Designing a nanobody against a putative quinol monooxygenase

The target is a putative quinol monooxygenase from Hyphomicrobiales: VTQIHSASRRDHYRPVSGGAKMSSPTQPETYVITFHVFPDQVSRFRALLDPVLDAMRHEQTFVRSTLHVDPERRNVFQLHETWTDRENVLNVQLNRPYRAAWHENLDALLVEPRHVAIWTVARSD

The starting nanobody, numbered sequentially along its chain: QVQLVESGGGLVQPGGSLRLSCAASGFTFPILYMGWYRQAPGKQRELVARFTRRGITIYADSVKGRFTISGDNAKNTVYLQMNSLKPEDTAVYYCNAVSGDRNGYTSPENYWGQGTQVTVSS

Co-folded model of the target and the binder:
């Protein structure tokens, strides 16, 4: 089990409600993950990521995902994943066997560490 | 307290060799990879070589075949063997470590050593 919150200053979230700390399992959250991939590793990056995306869309706590590519830098990607249950993400999703190859190999593909920010969904159309 | 301790820099003639080392301590999250960057005066810091926990290595094109990165995971230590040194290799070399949750939903953090000077002069 790993922590999602603020091991770095930018990937934690702050509830503003004065004392309500029990909202995580019932509020959707979007994980915004930016990947700066070595230009010659883009095909490998997609080969490792796409099976994870294909499998995770069937999970009961999954809402949606969208993978974006920077139009000016075709080796920069941003993944938006929305899930309904943070504890399920931390304790179940991160441990799915279909993520293993992705987790084991990602670090070698990146120019710099991935960036992660977590947002609460306020509106989705 | 996180520390990255570099050693092995110095002055060398063209064609010579140096071996850099960097030992990491004080990390509370796993180290995902370590490596070396360099920065010449007036230039941006650039990746030289990276060594991951699985032993996968990455090199800048300008150093392939001349530099070899290796590591000792039991000691959280990375080494850079630099052979056939050229004047354009002159720079401050910085040890880098990236630490964080390997599972992908937290942002890993970069850590940097203070740097060690490598000077290649005729």
């Amino acid at each position: 089990v790993t922590q999602i919150h603020s091991a770095s200053r930018r990937d934690h979230y702050r509830p503003v409600s004065g004392g309500a700390k029990m909202s995580s399992p019932t509020q959707p959250e979007t994980y915004v993950i930016t990947f700066h991939v070595f230009p010659d590793q883009v095909s490998r990056f997609r080969a490792l990521l796409d099976p994870v995306l294909d499998a995770m869309r069937h999970e009961q706590t999954f809402v949606r995902s969208t993978l974006h590519v920077d139009p000016e830098r075709r080796n920069v990607f941003q993944l938006h994943e929305t899930w309904t249950d943070r504890e399920n993400v931390l304790n179940v999703q991160l441990n799915r066997p279909y993520r293993a190859a992705w987790h084991e190999n990602l670090d070698a593909l990146l120019v710099e560490p991935r960036h992660v920010a977590i947002w609460t969904v306020a509106r989705s159309d | 307290q996180v520390q990255l301790v570099e050693s092995g820099g110095g002055l060398v003639q063209p064609g010579g060799s140096l071996r850099l080392s960097c030992a990491a301590s004080g990390f509370t999250f796993p180290i995902l990879y370590m490596g070396w960057y360099r920065q010449a005066p007036g230039k941006q810091r650039e990746l030289v070589a990276r060594f991951t926990r699985r032993g996968i290595t990455i090199y800048a094109d300008s150093v392939k075949g001349r530099f070899t990165i290796s590591g000792d995971n039991a000691k959280n230590t990375v080494y850079l063997q630099m052979n056939s040194l050229k004047p354009e290799d002159t720079a401050v070399y910085y040890c880098n470590a990236v630490s964080g949750d390997r599972n992908g939903y937290t942002s890993p953090e970069n850590y940097w050593g203070q740097g060690t000077q490598v000077t290649v002069s005729s």

However plausible, the structures and binding outcomes here are computed, not measured.

1. Problem: After R54→N and I56→L in CDR2, is the binder predicted to attach better than before? Solution: Yes, it attaches better in the model, and this design becomes the parent sequence. Binder R54 packs against target E104 and forms a salt bridge with it, whereas N54 hydrogen-bonds to its backbone. L56, like the isoleucine, only grazes the target helix. Binder R102 also gains a hydrogen bond to the backbone of target H103. The salt bridge seems dispensable, though neither edit can be credited alone.

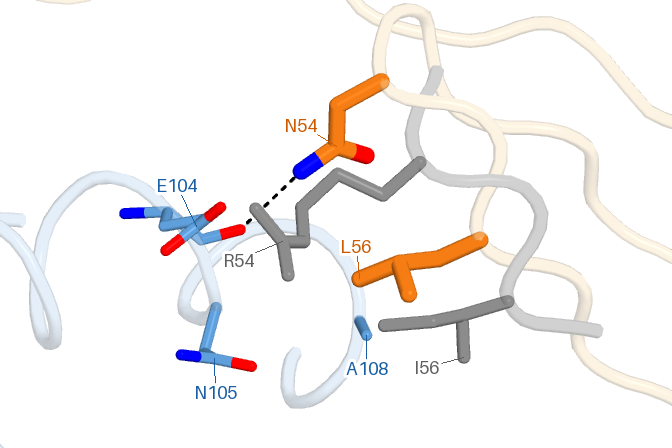
R54→N and I56→L beside target E104, N105 and A108, with old side chains gray, new ones orange and target residues blue. In every panel, a dashed line is a polar contact in that particular model; the text goes by what most predictions agree on, which may be fewer bonds.

2. Problem: Evaluate R50→Q and I58→W in CDR2 with G104→T in CDR3: better binder, worse binder, or equivalent? Solution: A far worse predicted binder, with no reliable placement on the target. In the parent sequence, R50 hydrogen-bonds to the backbone of target D107, L110 and V111, binder I58 rests on target A108, and binder G104 has no steady contact. Glutamine lacks arginine's reach and array of hydrogen-bond donors, and tryptophan may crowd the helix, but the effects cannot be separated.

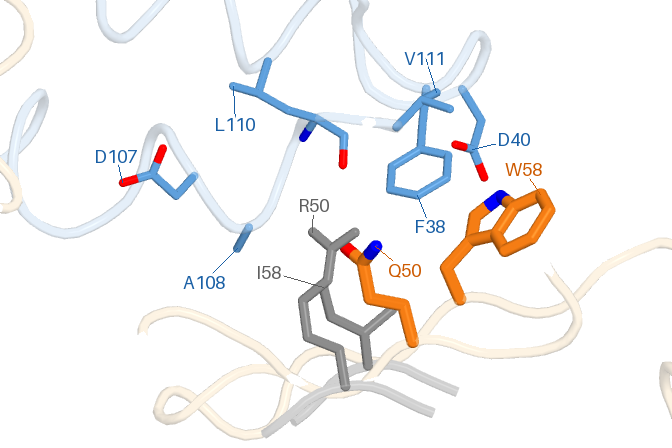
R50→Q and I58→W near target F38, D107, A108, L110 and V111.

3. Problem: Do L56→M in CDR2 and S107→D in CDR3 tend to improve or spoil binding? Solution: They tend to spoil predicted binding. Binder M56 settles against target N105 and L109, while the new aspartate keeps serine's bond to the target V116 backbone and meets target H115. Despite these and other gains, the backbone bonds acquired in design 1 disappear, and binder I58 leaves target A108. Those losses may outweigh the added packing.

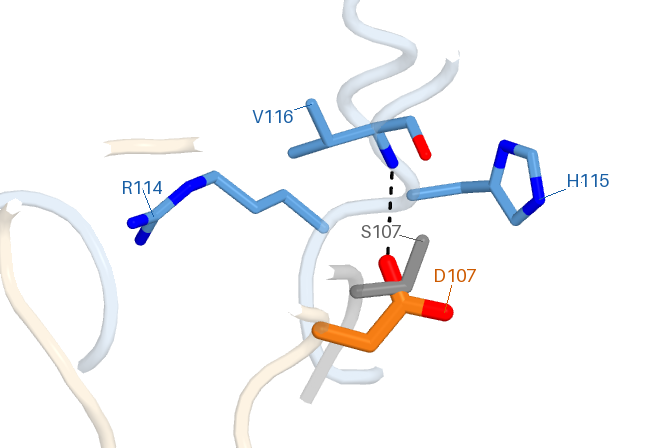
S107→D beside target R114, H115 and V116.

4. Problem: Is a design with Y33→R in CDR1, plus L56→G and I58→V, worse at binding than the parent sequence? Solution: Yes, it is predicted to be far worse, and no dependable bound structure emerges. Before the edits, binder Y33 lies against target D107, binder I58 meets target A108, and binder L56 skims the same helix. Removing an aromatic ring while trimming both aliphatic side chains plausibly leaves too little packing surface.

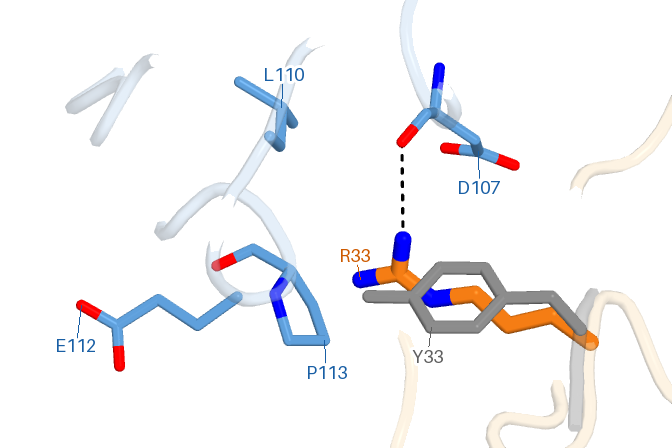
Y33→R near target D107, L110, E112 and P113.

5. Problem: With I58→V and the CDR3 edit T106→S, does the binder attach better? Solution: Yes, it is expected to attach better, and both edits are carried forward. V58 keeps isoleucine's contact with target A108 and adds target F38, so a compact hydrophobic group appears to suit this nonpolar patch. Binder S106 remains peripheral, brushing target R114 as well as V116. Since valine is tolerated here, it is unlikely to explain design 4 by itself.

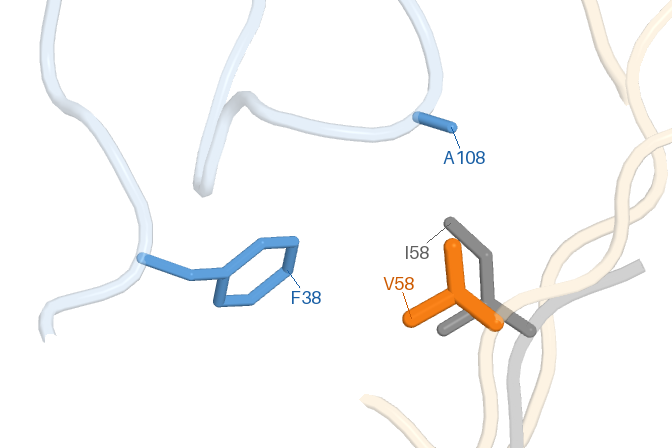
I58→V beside target F38 and A108.

6. Problem: Evaluate N110→T in CDR3: better, worse, or equivalent? Solution: A better predicted binder, and the new parent sequence. Binder N110 packs against target P113, which T110 hardly reaches. The nanobody shifts, however, and its N103 gains a hydrogen bond to target H103. The benefit belongs to this edit, but it may come through repositioning, since the local contact actually diminishes.

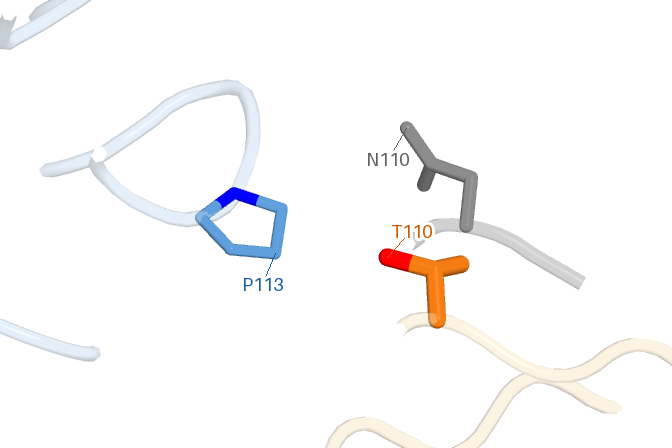
N110→T beside target P113.

7. Problem: Do V98→T, D101→P and R102→K, all in CDR3, improve or spoil binding? Solution: They spoil it badly in the prediction. T98 retains valine's packing on target P113. Binder P101 loses aspartate's backbone hydrogen bond to target R114, and binder K102 replaces arginine's glancing contacts with a salt bridge to target E104. The binder moves, and although its N103 now bonds to target R114, its T52, L56 and V58 lose their packing on target D107, N105 and A108, respectively. The new polar contacts apparently cannot repay that loss along the helix.

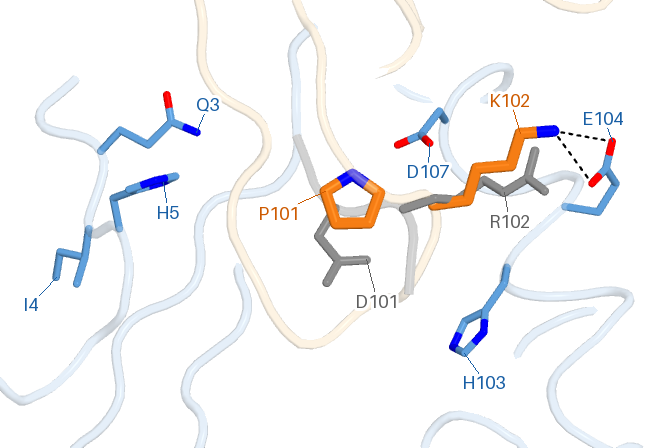
R102→K and D101→P near target H5, H103, E104 and D107.

8. Problem: Is the design with Y33→W, N54→H and Y105→I, one edit in each CDR, worse than the parent sequence? Solution: No, its predicted binding is better, and all three edits are kept. With the binder shifted, the larger ring of W33 extends from target D107 to E112 and P113. Binder H54 packs against target E104 in place of asparagine's backbone bond. Binder I105 keeps target Y31 but trades tyrosine's contacts with target E81, V89 and L94, including a hydrogen bond to E81, for target R86, L90 and I118. Better-fitting packing is a reasonable explanation, though each edit's share is unknown.

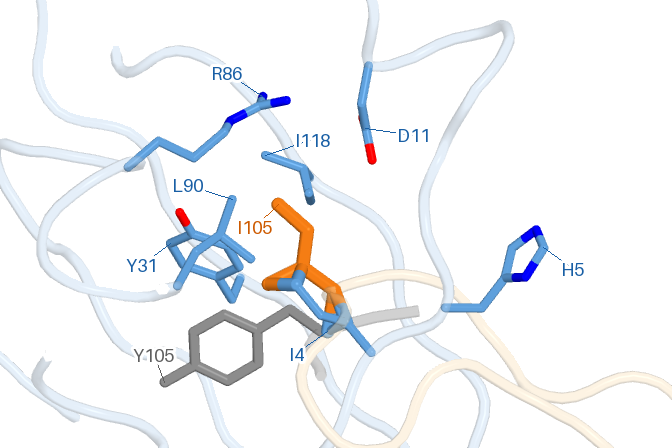
Y105→I among target Y31, R86, L90 and I118.

9. Problem: After H54→S and L56→E, does the binder attach better than before? Solution: No, it is predicted to attach less well. The pose changes, with S54 still against target E104 and now bonded to its backbone. Binder L56 covers target N105 and A108, whereas E56 retains only A108. A carboxylate may be unwelcome beside a helix bearing the acidic target residues E104 and D107.

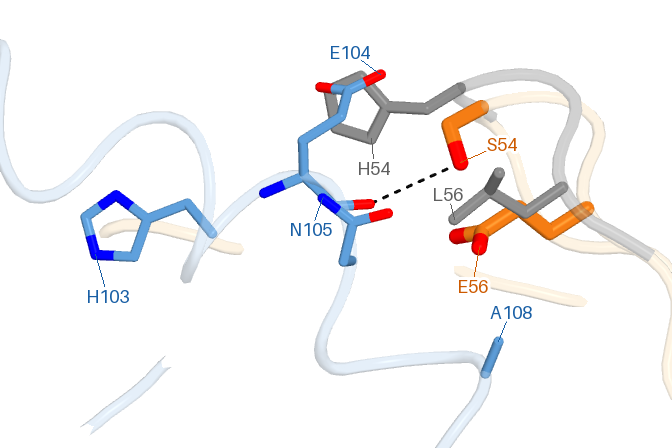
L56→E and H54→S beside target E104, N105 and A108.

10. Problem: Evaluate D101→G with S107→R in CDR3: better, worse, or equivalent? Solution: A worse binder, as modelled. Binder D101 by now rests against target H5, and glycine holds no steady contact there. Binder S107 packs against target H115 and bonds to the target V116 backbone, while arginine merely grazes H115. It may be too bulky to sit so close to the strand, and glycine may also loosen the loop.

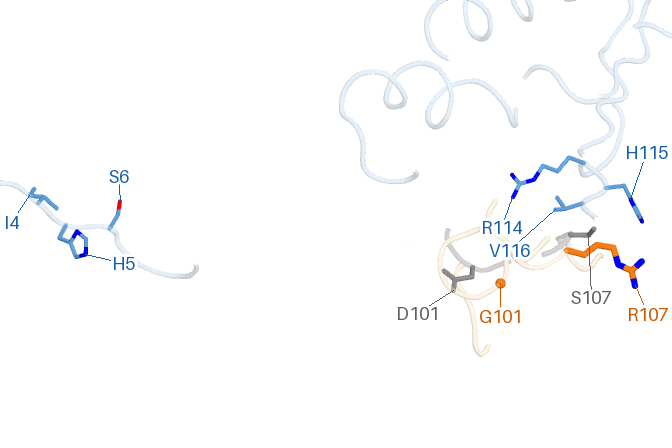
S107→R and D101→G near target H5, R114, H115 and V116.

11. Problem: Do R53→K and L56→W in CDR2, together with I105→T, tend to improve or spoil binding? Solution: They are predicted to spoil it severely. Neither residue at binder position 53 engages the target steadily. W56 preserves leucine's packing and adds a bond to the target E104 backbone. Binder T105, smaller and more polar than isoleucine, keeps target I118 but loses target Y31, R86 and L90. That loss is the likeliest cause, although the edit is not tested alone.

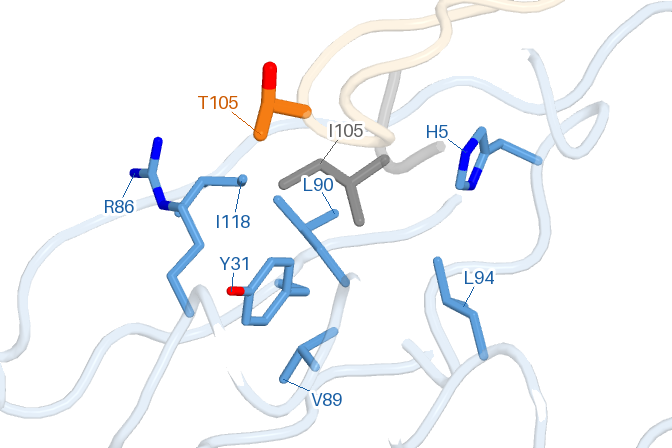
I105→T among target Y31, R86, L90 and I118.

12. Problem: Is the design with W33→N, I105→M and the CDR3 edit P108→Q worse than the parent sequence? Solution: Yes, far worse by prediction, and its position on the target is uncertain. The edits replace tryptophan's broad contact with target D107, E112 and P113, isoleucine's fit around target Y31, and proline's seat on target P113 and R114. Disturbing these packing sites together probably removes too much support.

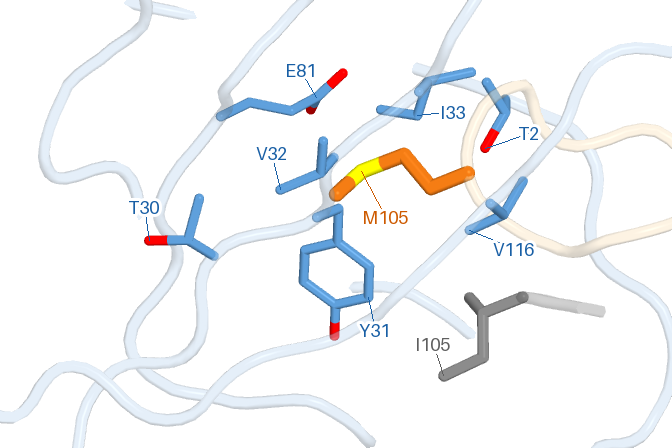
I105→M, laid onto the parent sequence's pose, near target Y31, I33, E81 and V116.

13. Problem: Does F29→T in CDR1 make the binder attach better? Solution: No, predicted attachment is about as before, so the parent sequence stays. Binder F29 only brushes target H5, and threonine makes no lasting contact. The ring seems to contribute little at this edge of the interface.

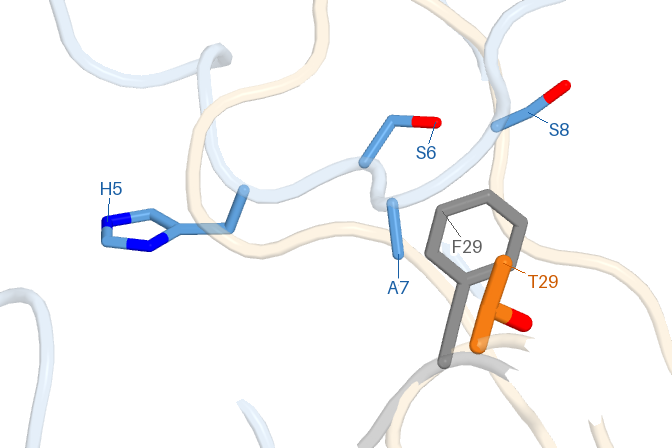
F29→T near target H5, S6, A7 and S8.

14. Problem: Evaluate L56→Q, S106→Y and S107→I: better, worse, or equivalent? Solution: A far worse predicted binder. Q56 keeps leucine's packing and adds a hydrogen bond to target N105. Binder Y106 swaps light contacts with target R114 and V116 for equally light ones near the target's N-terminus. Binder I107 meets target Q3, abandoning target H115 and the V116 backbone bond. The nanobody shifts, and its I105 loses target R86. As in design 10, leaving the strand appears costly.

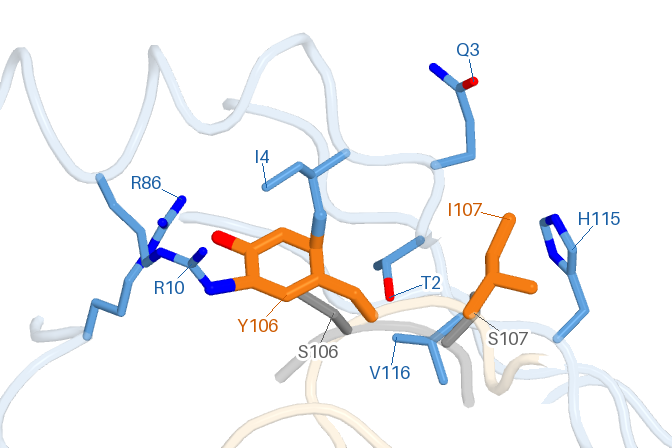
S106→Y and S107→I near target Q3, R10, H115 and V116.

15. Problem: Does G104→H in CDR3 tend to improve or spoil binding? Solution: It seems to do neither in the prediction, and it is not retained. Glycine lightly touches target I4, L94 and R114, while histidine packs against R114 and hydrogen-bonds to it. Binder I105 meanwhile loses target R86, so gain and loss may cancel.

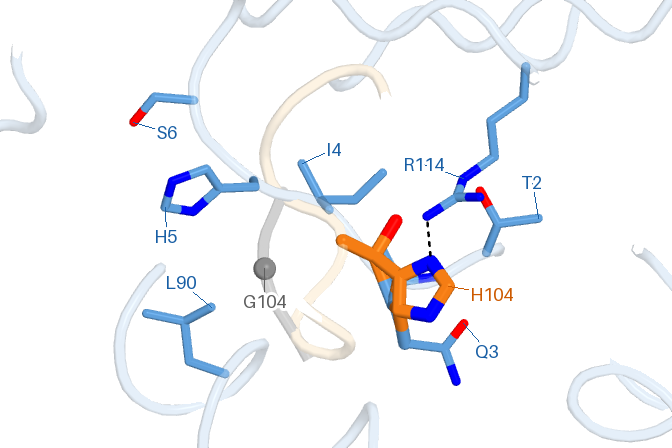
G104→H near target I4, L90 and R114.

The best design overall is design 8, which carries Y33→W, R54→H, I56→L, I58→V, Y105→I, T106→S and N110→T. It is predicted to bind far better than the start, with a confidently modelled interface.

Its sequence is: QVQLVESGGGLVQPGGSLRLSCAASGFTFPILWMGWYRQAPGKQRELVARFTRHGLTVYADSVKGRFTISGDNAKNTVYLQMNSLKPEDTAVYYCNAVSGDRNGISSPETYWGQGTQVTVSS

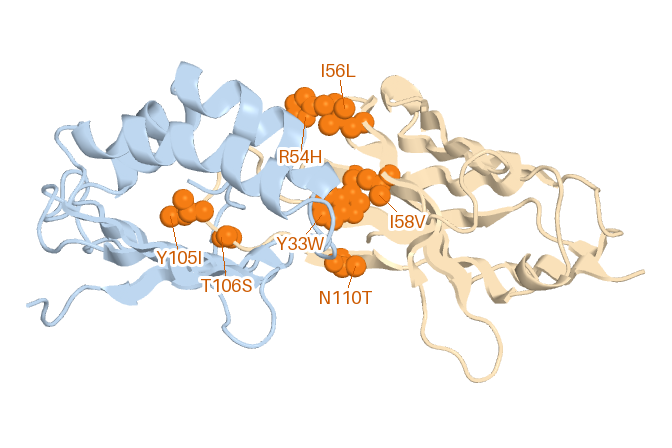
The whole final complex, with the target pale blue, the binder pale orange and side chains that differ from the start as orange spheres.

What, then, does this target want? Along target residues 104 to 113, the predictions favor a binder with a broad aromatic ring at 33, arginine at 50 to bond to the backbone, and close packing from T52, H54 and L56. Binder L47 and a compact hydrophobic V58 cover target F38. In CDR3, they favor V98 and P108 against target P113, binder D101 against target H5, a branched hydrophobic residue at binder 105 among target Y31, R86, L90 and I118, and a small serine at binder 107 bonded to the target V116 backbone.

The predictions disfavor designs that replace binder R50, put a nonaromatic polar residue at 33, shrink 105 to threonine, or bring charge or bulk to 107. Every design that replaces L56 also fares worse. These lessons come from combined edits and so remain inferences, but repeatedly a new hydrogen bond or salt bridge fails to rescue predicted binding when established packing is lost.